The target is a putative pterin-4-alpha-carbinolamine dehydratase from Betaproteobacteria. The site lies mainly in the loops and helices of its N-terminal region, joined by a helix from later in the chain, and the binder is a nanobody (VHH). All structures and outcomes here are model predictions, untested by experiment.

Target sequence: MNSVTLDSLARHKAAPQQGNSAFTQAQIDTHLALLTGWKYADGKIVKTFKFKNFYQTMAFVNVVAAIAHQTDHHPDQSVHYNRLDIAFNTHDVEQGKGGISINDFICAARIDTAALLVLPI

Starting nanobody: EVQLVESGGGVVQPGGSLRLSCAASGFSIRNKYMSWVRQAPGKGPEWVSSIYGDGLLRYYADSVKGRFTISRDNSKNTLYLQMNSLRPEDTALYYCAREPLPDAKRFKKSSQGTLVTVSS

Structure prediction before any mutation:
């Protein structure tokens, strides 16, 4: 069994990925299986969070911002009244050609962990 | 000058154990993906296991899960593969590589490897 879990991802330190290869599709699929509701689309891992109203939406935007600052790894976000669309990729893998790295999954795991703590089921 | 030197191979009977080592020089294995790849006679390279960062993230091919354990020692800049419950199918030349998940298609041999032979 893999020793990689949601918890081990969320607790891992993010780091610059210069000099590393991007994840293959098999590695992407392996890490997506540890998460809830994330999928691979158009070169990014993506998830949509839904909320009751704009106050809850913006509160979670602030949680995501704190995670991005902590890891120095930032998503693309689309903020709507009751929905937040989040997308991650990593630009410095593949000698700058970009792709998916462990940093994308570290951030996704931290966001999923934070959602368990702060959002209703 | 980047070098990877594998060692610890040998001849063992089925059910036996071996511990492979990969001494790295010319770079630090800290915060790098390190992998084991094997090539059996007459077959292409097969990814075996990878480890990332401080060792919290470890990955295994299905064929070796539960039998093999990847580890590293940053102070010695050395990668290890503990192989237990060895089977004849594990007979191969074993290499280490500094790629996060070597796609077997991307593997470039940069060392002699270490031979593991599992036979009665």

Numbering is sequential along each chain. Initially, binder Tyr52, Asp54, Leu56 and Leu57 surround target His12, while binder Tyr33 meets target Phe23 and binder Tyr59 meets target Val4 and His31. Each mutant is made from, and compared with, the best design so far, called the baseline.

## Mutant 1: R58T

The predicted outcome of R58T is no real change in binding, and the baseline stands. Arg58 makes a backbone hydrogen bond to target Ser3, whereas Thr58 uses its side chain. Elsewhere, binder Glu99 and Pro100 lose contact with target Ser21.

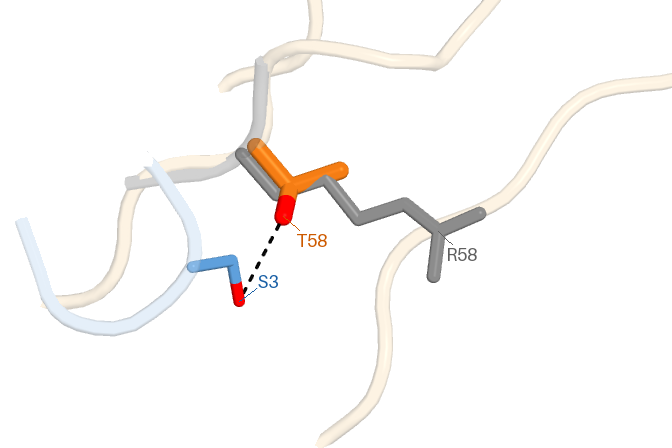
R58T beside target Ser3, with the old side chain gray, the new one orange and target residues blue. Each close-up shows one of several predicted models, with close polar atoms joined by dashes; the description keeps to bonds found in a majority of the models.

## Mutant 2: Y59L

With Y59L, predicted affinity falls sharply, and the substitution is dropped. Tyr59 lies against target Val4 and His31 and hydrogen-bonds to the latter. The mutant cannot be placed reliably, but leucine's lack of both ring and hydroxyl is a plausible cause.

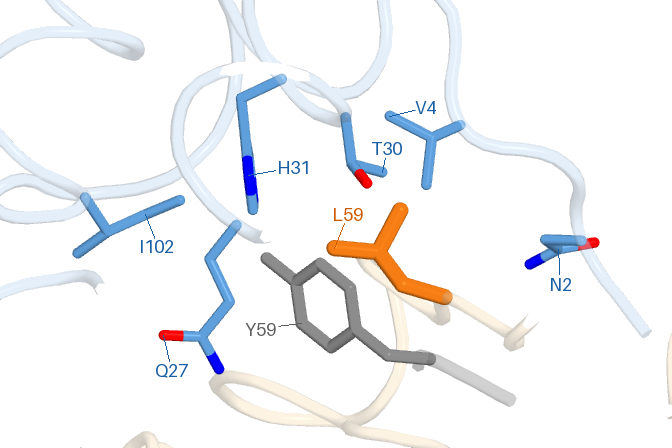
Y59L with target Val4, Gln27, His31 and neighbors.

## Mutant 3: Y52I/D103E

The affinity of Y52I/D103E is estimated to be lower than that of the baseline, which is retained. Tyr52 rests on target His12 and Ile102 and hydrogen-bonds to Gln17, whereas binder Asp103 has no persistent contact. Losing the tyrosine seems the likelier cause, although the substitutions are not separated and the mutant's binding mode is uncertain.

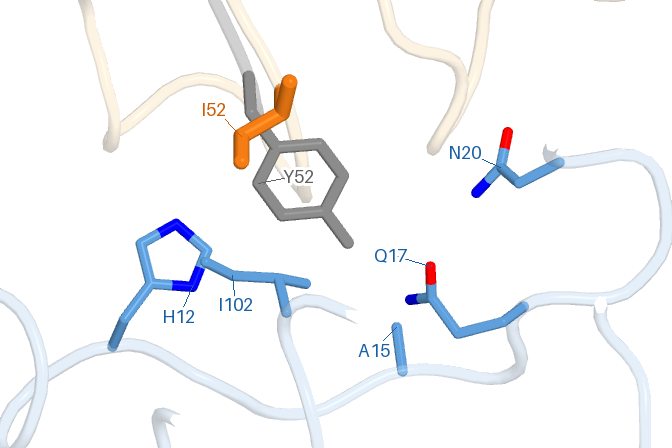
Y52I with target His12, Gln17, Ile102 and neighbors.

## Mutant 4: Y59A/L101R

Y59A/L101R is predicted to reduce affinity greatly and is not kept. Alanine removes the ring that meets target Val4 and His31, while arginine replaces a leucine that only grazes target Gln27. No dependable structure emerges, though the result echoes Y59L.

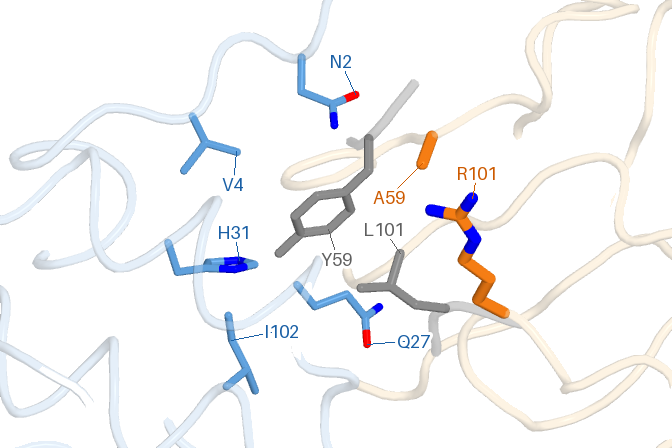
Y59A/L101R with target Val4, Gln27, His31 and neighbors.

## Mutant 5: P102F

P102F is a predicted winner for binding and becomes the baseline. Binder Pro102 has no stable contact, but phenylalanine lies against Gln27, Thr30 and His31 on a target helix. This added packing apparently outweighs the loss of a salt bridge between binder Arg106 and target Glu94.

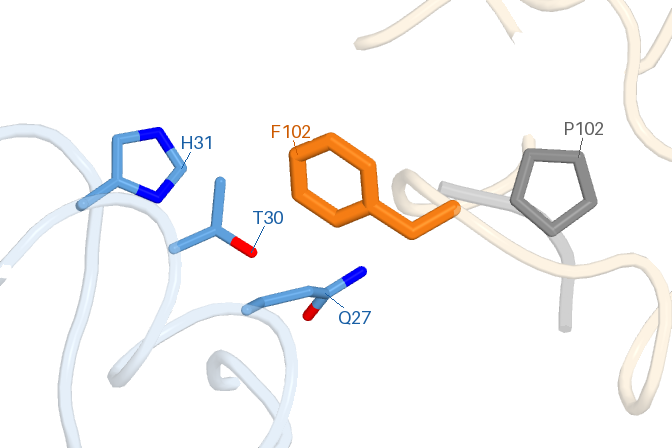
P102F with target Gln27, Thr30 and His31, the old binder overlaid on the new pose.

## Mutant 6: Y33F/R58T

If Y33F/R58T is applied, binding is expected to go up, and both substitutions are carried forward. Phe33 keeps the contact with target Phe23 and adds Ile102, hydrophobic partners suited to a ring without a hydroxyl. Arg58, which in the baseline leans on target Met1, gives way to a threonine that hydrogen-bonds to target Ser3 through backbone and side chain. Binder Asn31 and Lys32 also pick up target Ala15 and Asn20, respectively. The earlier neutrality of R58T points toward Y33F, but that comparison used a different baseline.

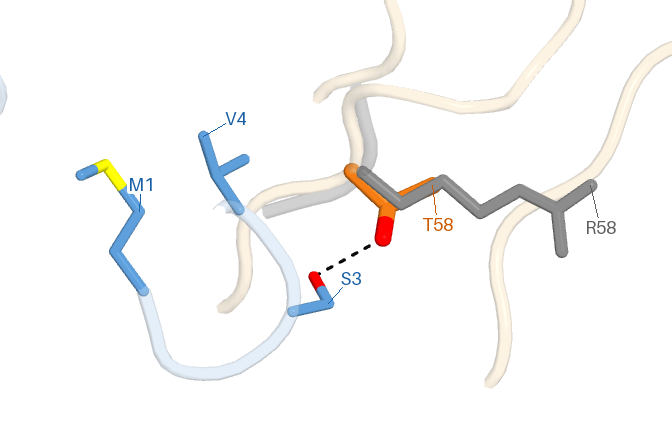
R58T with target Met1, Ser3 and Val4.

## Mutant 7: L56G/E99D

The computed outcome of L56G/E99D is a gain in binding, and the pair joins the baseline. Leu56 sits against target His12, whereas glycine only brushes Ser8 and His12. Asp99 preserves the hydrogen bond to target Ser21 with a shorter side chain. Binder Thr58 trades its bonds to target Ser3 for one to the Asn2 backbone, binder Tyr60 gains contact with Asn2, and binder Leu57 leaves target Val4. Glycine may let the loop settle differently, but neither substitution can be credited alone.

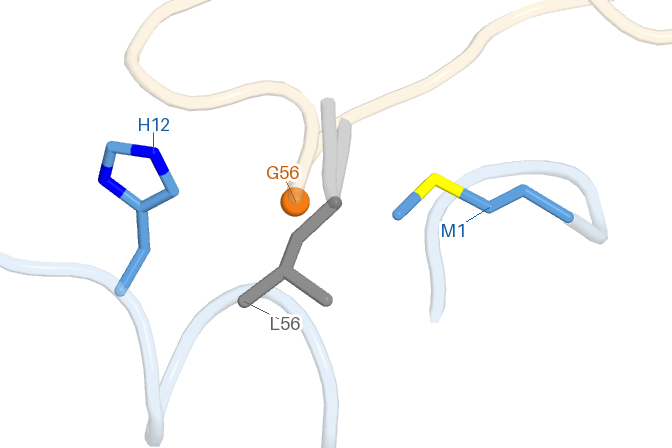
L56G with target Met1 and His12.

## Mutant 8: F33W/Y52W

With F33W/Y52W, modelled affinity falls steeply, and neither substitution is kept. Trp33 still meets target Phe23 and Ile102. Trp52 touches target Gln17 and Ile102 but lacks tyrosine's His12 contact and Gln17 hydrogen bond. The larger rings may fit poorly, and gains elsewhere, including the restored salt bridge from binder Arg106 to target Glu94, do not compensate.

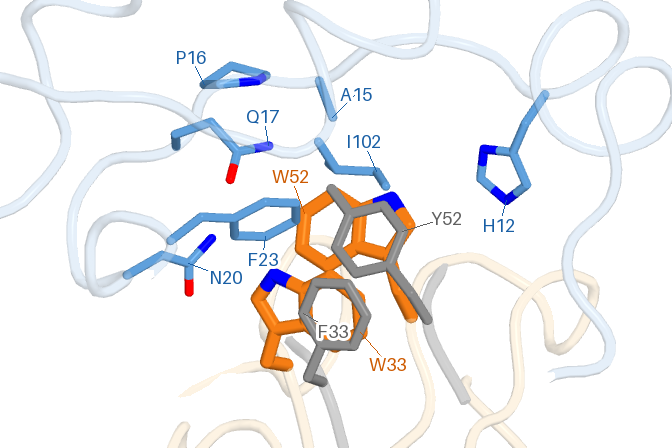
F33W/Y52W with target His12, Gln17, Phe23, Ile102 and neighbors.

## Mutant 9: G53Y/Y59A

The affinity of G53Y/Y59A is estimated to be far below that of the baseline, which stands. Tyrosine adds bulk where Gly53 skims target His12, and alanine strips away the side chain that engages target Val4 and His31. The complex is too uncertain to interpret, and either change could contribute.

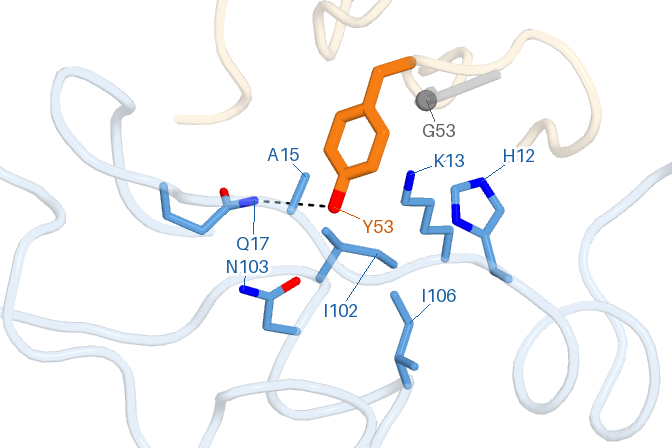
G53Y with target His12, Lys13, Gln17 and neighbors.

## Mutant 10: Y59A

Y59A alone is predicted to reduce affinity greatly and is discarded. Again no reliable binding mode emerges. Removing the side chain that meets target Val4 and His31 thus suffices for a large loss, so the double mutants containing Y59A say little about L101R or G53Y.

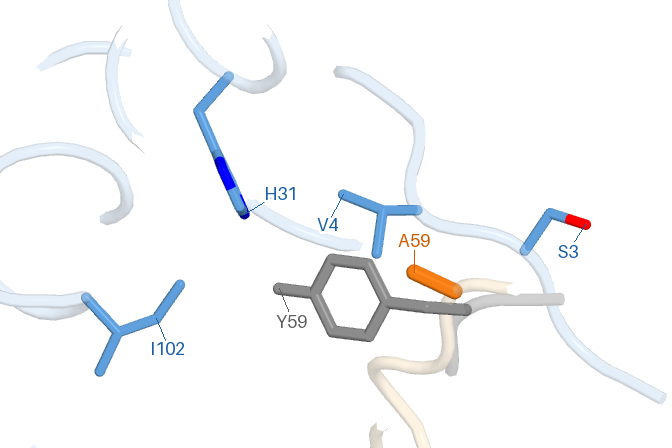
Y59A with target Ser3, Val4, His31 and Ile102.

## Mutant 11: Y59F

Y59F is a predicted loser by a wide margin and is not adopted. The ring still meets target Val4 and His31, but the His31 hydrogen bond disappears and the nanobody shifts. Binder Thr58 moves its bonds from target Asn2 and Val4 to Ser3, and binder Asn31 loses its bond to target Asn20. Since only the hydroxyl is removed, it probably helps set the binder's orientation.

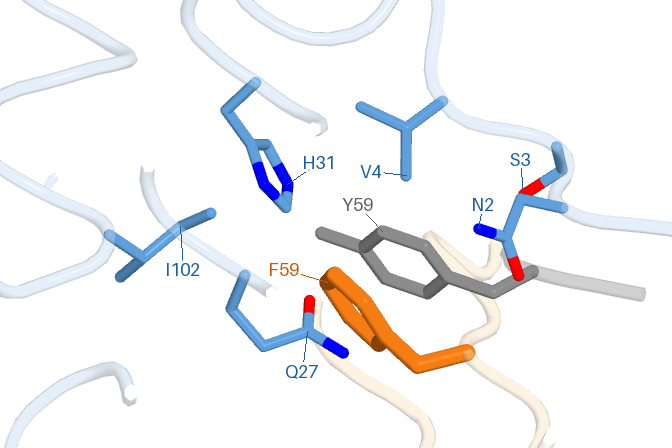
Y59F with target Ser3, Val4, His31 and neighbors.

## Mutant 12: T58Q

If T58Q is applied, binding is expected to stay about flat, so threonine remains. Thr58 bonds to the backbone of target Asn2 and Val4, whereas Gln58 makes a backbone hydrogen bond to Ser3. Binder Tyr60 loses target Asn2, while binder Leu57 and Lys65 reach target Val4 and Met1, respectively. The target's N-terminus seems to accept several comparable arrangements.

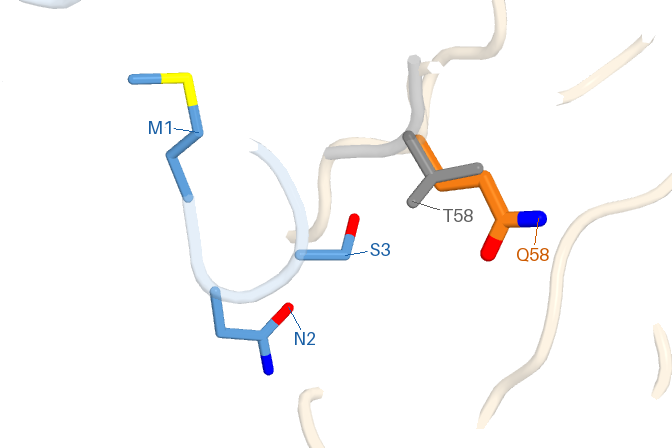
T58Q with target Met1, Asn2 and Ser3.

## Mutant 13: G53Y/F102L

The predicted outcome of G53Y/F102L is a large loss of binding, leaving the baseline unchanged. Tyr53 exchanges glycine's faint contact with target His12 for equally faint ones with Lys13 and Ala14. Binder Leu102 keeps target Gln27 and adds Thr30. These contacts do not explain the loss.

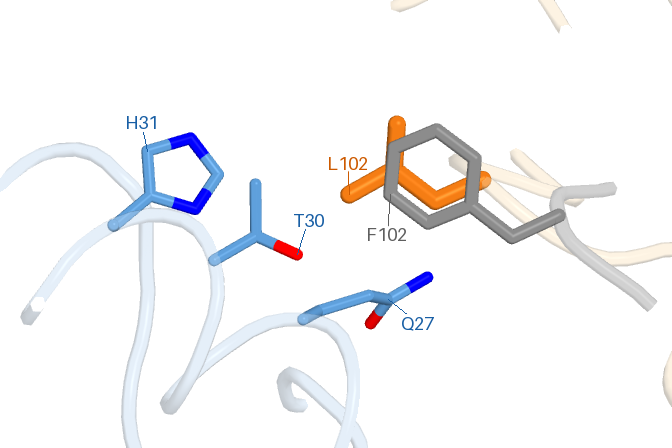
F102L with target Gln27, Thr30 and His31.

## Mutant 14: K32Y/L57V

With K32Y/L57V, computed affinity drops sharply, and the pair is rejected. Lys32 hydrogen-bonds to target Asn20, whereas tyrosine merely grazes Gly19 and Asn20. Leu57 nestles among target Ser8, Leu9, His12 and Ile102, but the shorter valine reaches only Val4 and His12. The lost bond, the poorer packing or both may be responsible.

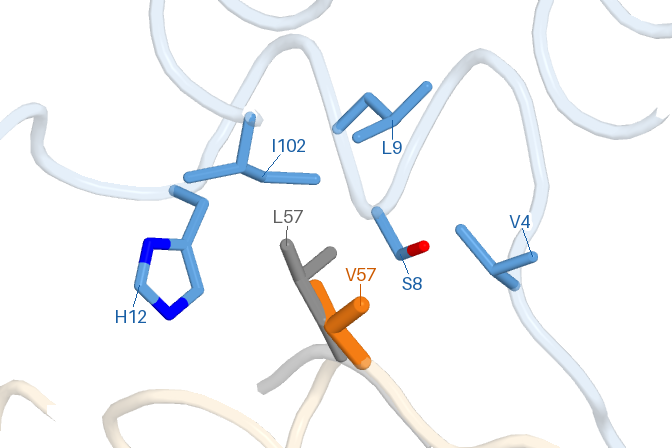
L57V with target Val4, Ser8, Leu9, His12 and Ile102.

## Mutant 15: D54H/G55M

The affinity of D54H/G55M is estimated to be lower than that of the baseline, which is kept. Asp54 hydrogen-bonds to target His12, while histidine makes only glancing contact with His12 and Lys13. Met55, unlike glycine, lies against target Arg11 and His12, but this may not repay the lost bond.

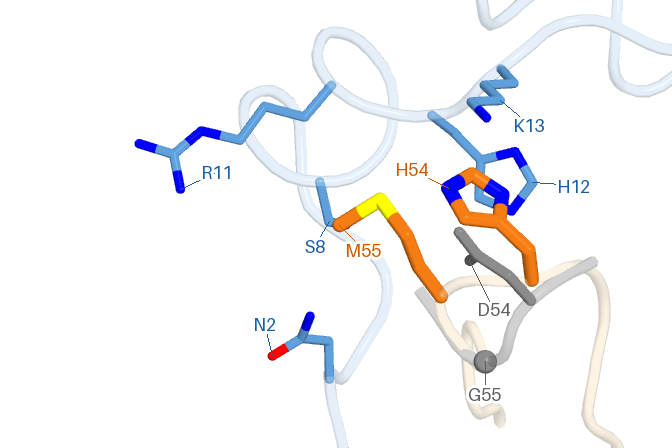
D54H/G55M with target Arg11, His12, Lys13 and neighbors.

## Mutant 16: Y52F

Y52F is predicted to weaken affinity greatly and is set aside. Phenylalanine retains the packing against target His12 and Ile102 and adds Ala15, but cannot hydrogen-bond to Gln17. As at binder position 59, the ring alone appears insufficient.

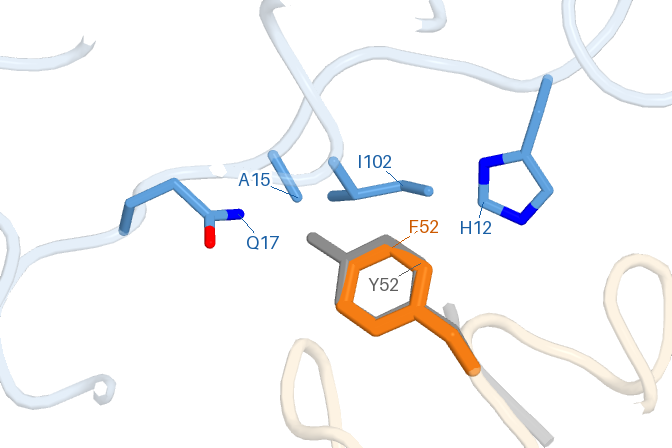
Y52F with target His12, Ala15, Gln17 and Ile102.

## Mutant 17: N31G/D99E

N31G/D99E is a predicted loser for binding and is not carried forward. Asn31 touches target Ala15 and makes a backbone hydrogen bond to Asn20, while binder Asp99 bonds to target Ser21. Neither replacement holds a lasting contact. Glutamate reaches Ser21 in earlier designs, so its length alone is an unlikely explanation.

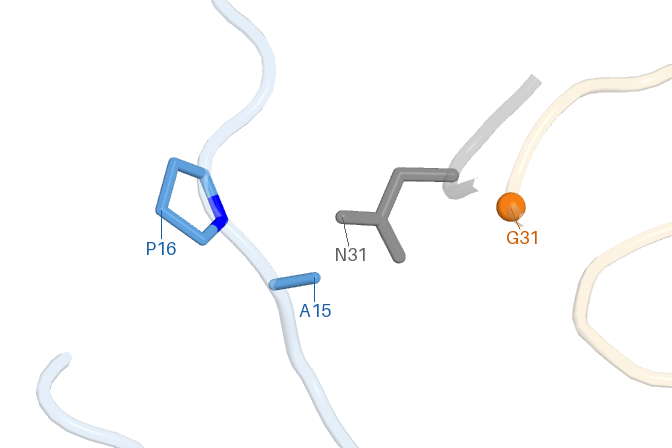
N31G with target Ala15 and Pro16.

## Mutant 18: D54K

If D54K is applied, binding is expected to go down steeply, so aspartate stays. The mutant has no trustworthy placement. Lysine replaces the short, acidic partner of target His12 with a long, positive side chain, which nearby target Lys13 may repel.

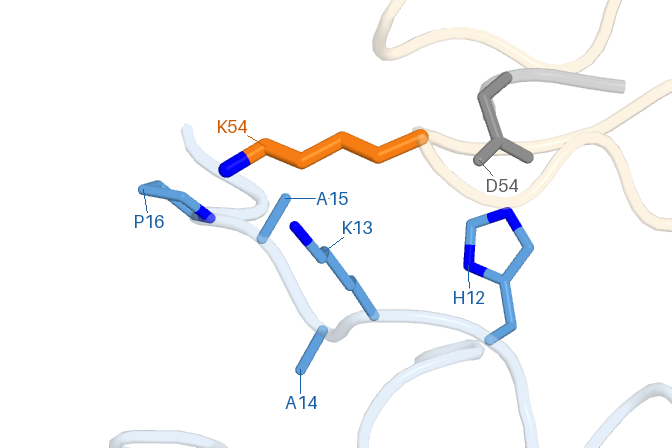
D54K with target His12 through Pro16, the mutant overlaid on the earlier design's pose.

## Overall design and target preferences

The best design is Y33F/L56G/R58T/E99D/P102F. It is predicted to bind far better than the starting nanobody, with moderate confidence in the modelled interface.

Final nanobody: EVQLVESGGGVVQPGGSLRLSCAASGFSIRNKFMSWVRQAPGKGPEWVSSIYGDGGLTYYADSVKGRFTISRDNSKNTLYLQMNSLRPEDTALYYCARDPLFDAKRFKKSSQGTLVTVSS

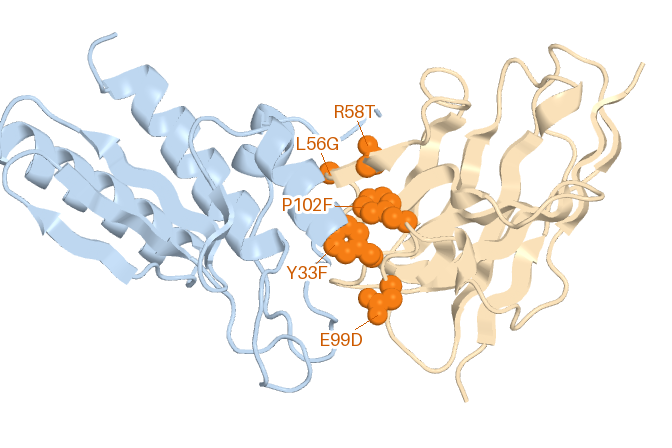
The final complex, with the target pale blue, the binder pale orange and side chains that differ from the start as orange spheres.

The predictions most clearly favor tyrosine at binder positions 52 and 59, where ring packing combines with hydrogen bonds to target Gln17 and His31, respectively. They also favor aspartate at 54, facing target His12, and phenylalanine over proline at 102, against the helix bearing target Gln27.

Paired substitutions give less direct support for the binder's hydrophobic Phe33 and Leu57 around target Ile102, for its glycines at 53 and 56, and for its polar Asn31, Lys32 and Asp99 along the target loop from Ala15 to Ser21. Binder position 58 is tolerant, accepting arginine, threonine or glutamine.

The predictions argue against removing the hydroxyl from binder Tyr52 or Tyr59, or putting lysine at 54. More tentatively, they disfavor tryptophans at 33 and 52 together, bulk at 53 and a shorter side chain at 57. Overall, they favor added packing that leaves the hydrogen bonds to target His12, Gln17 and His31 intact.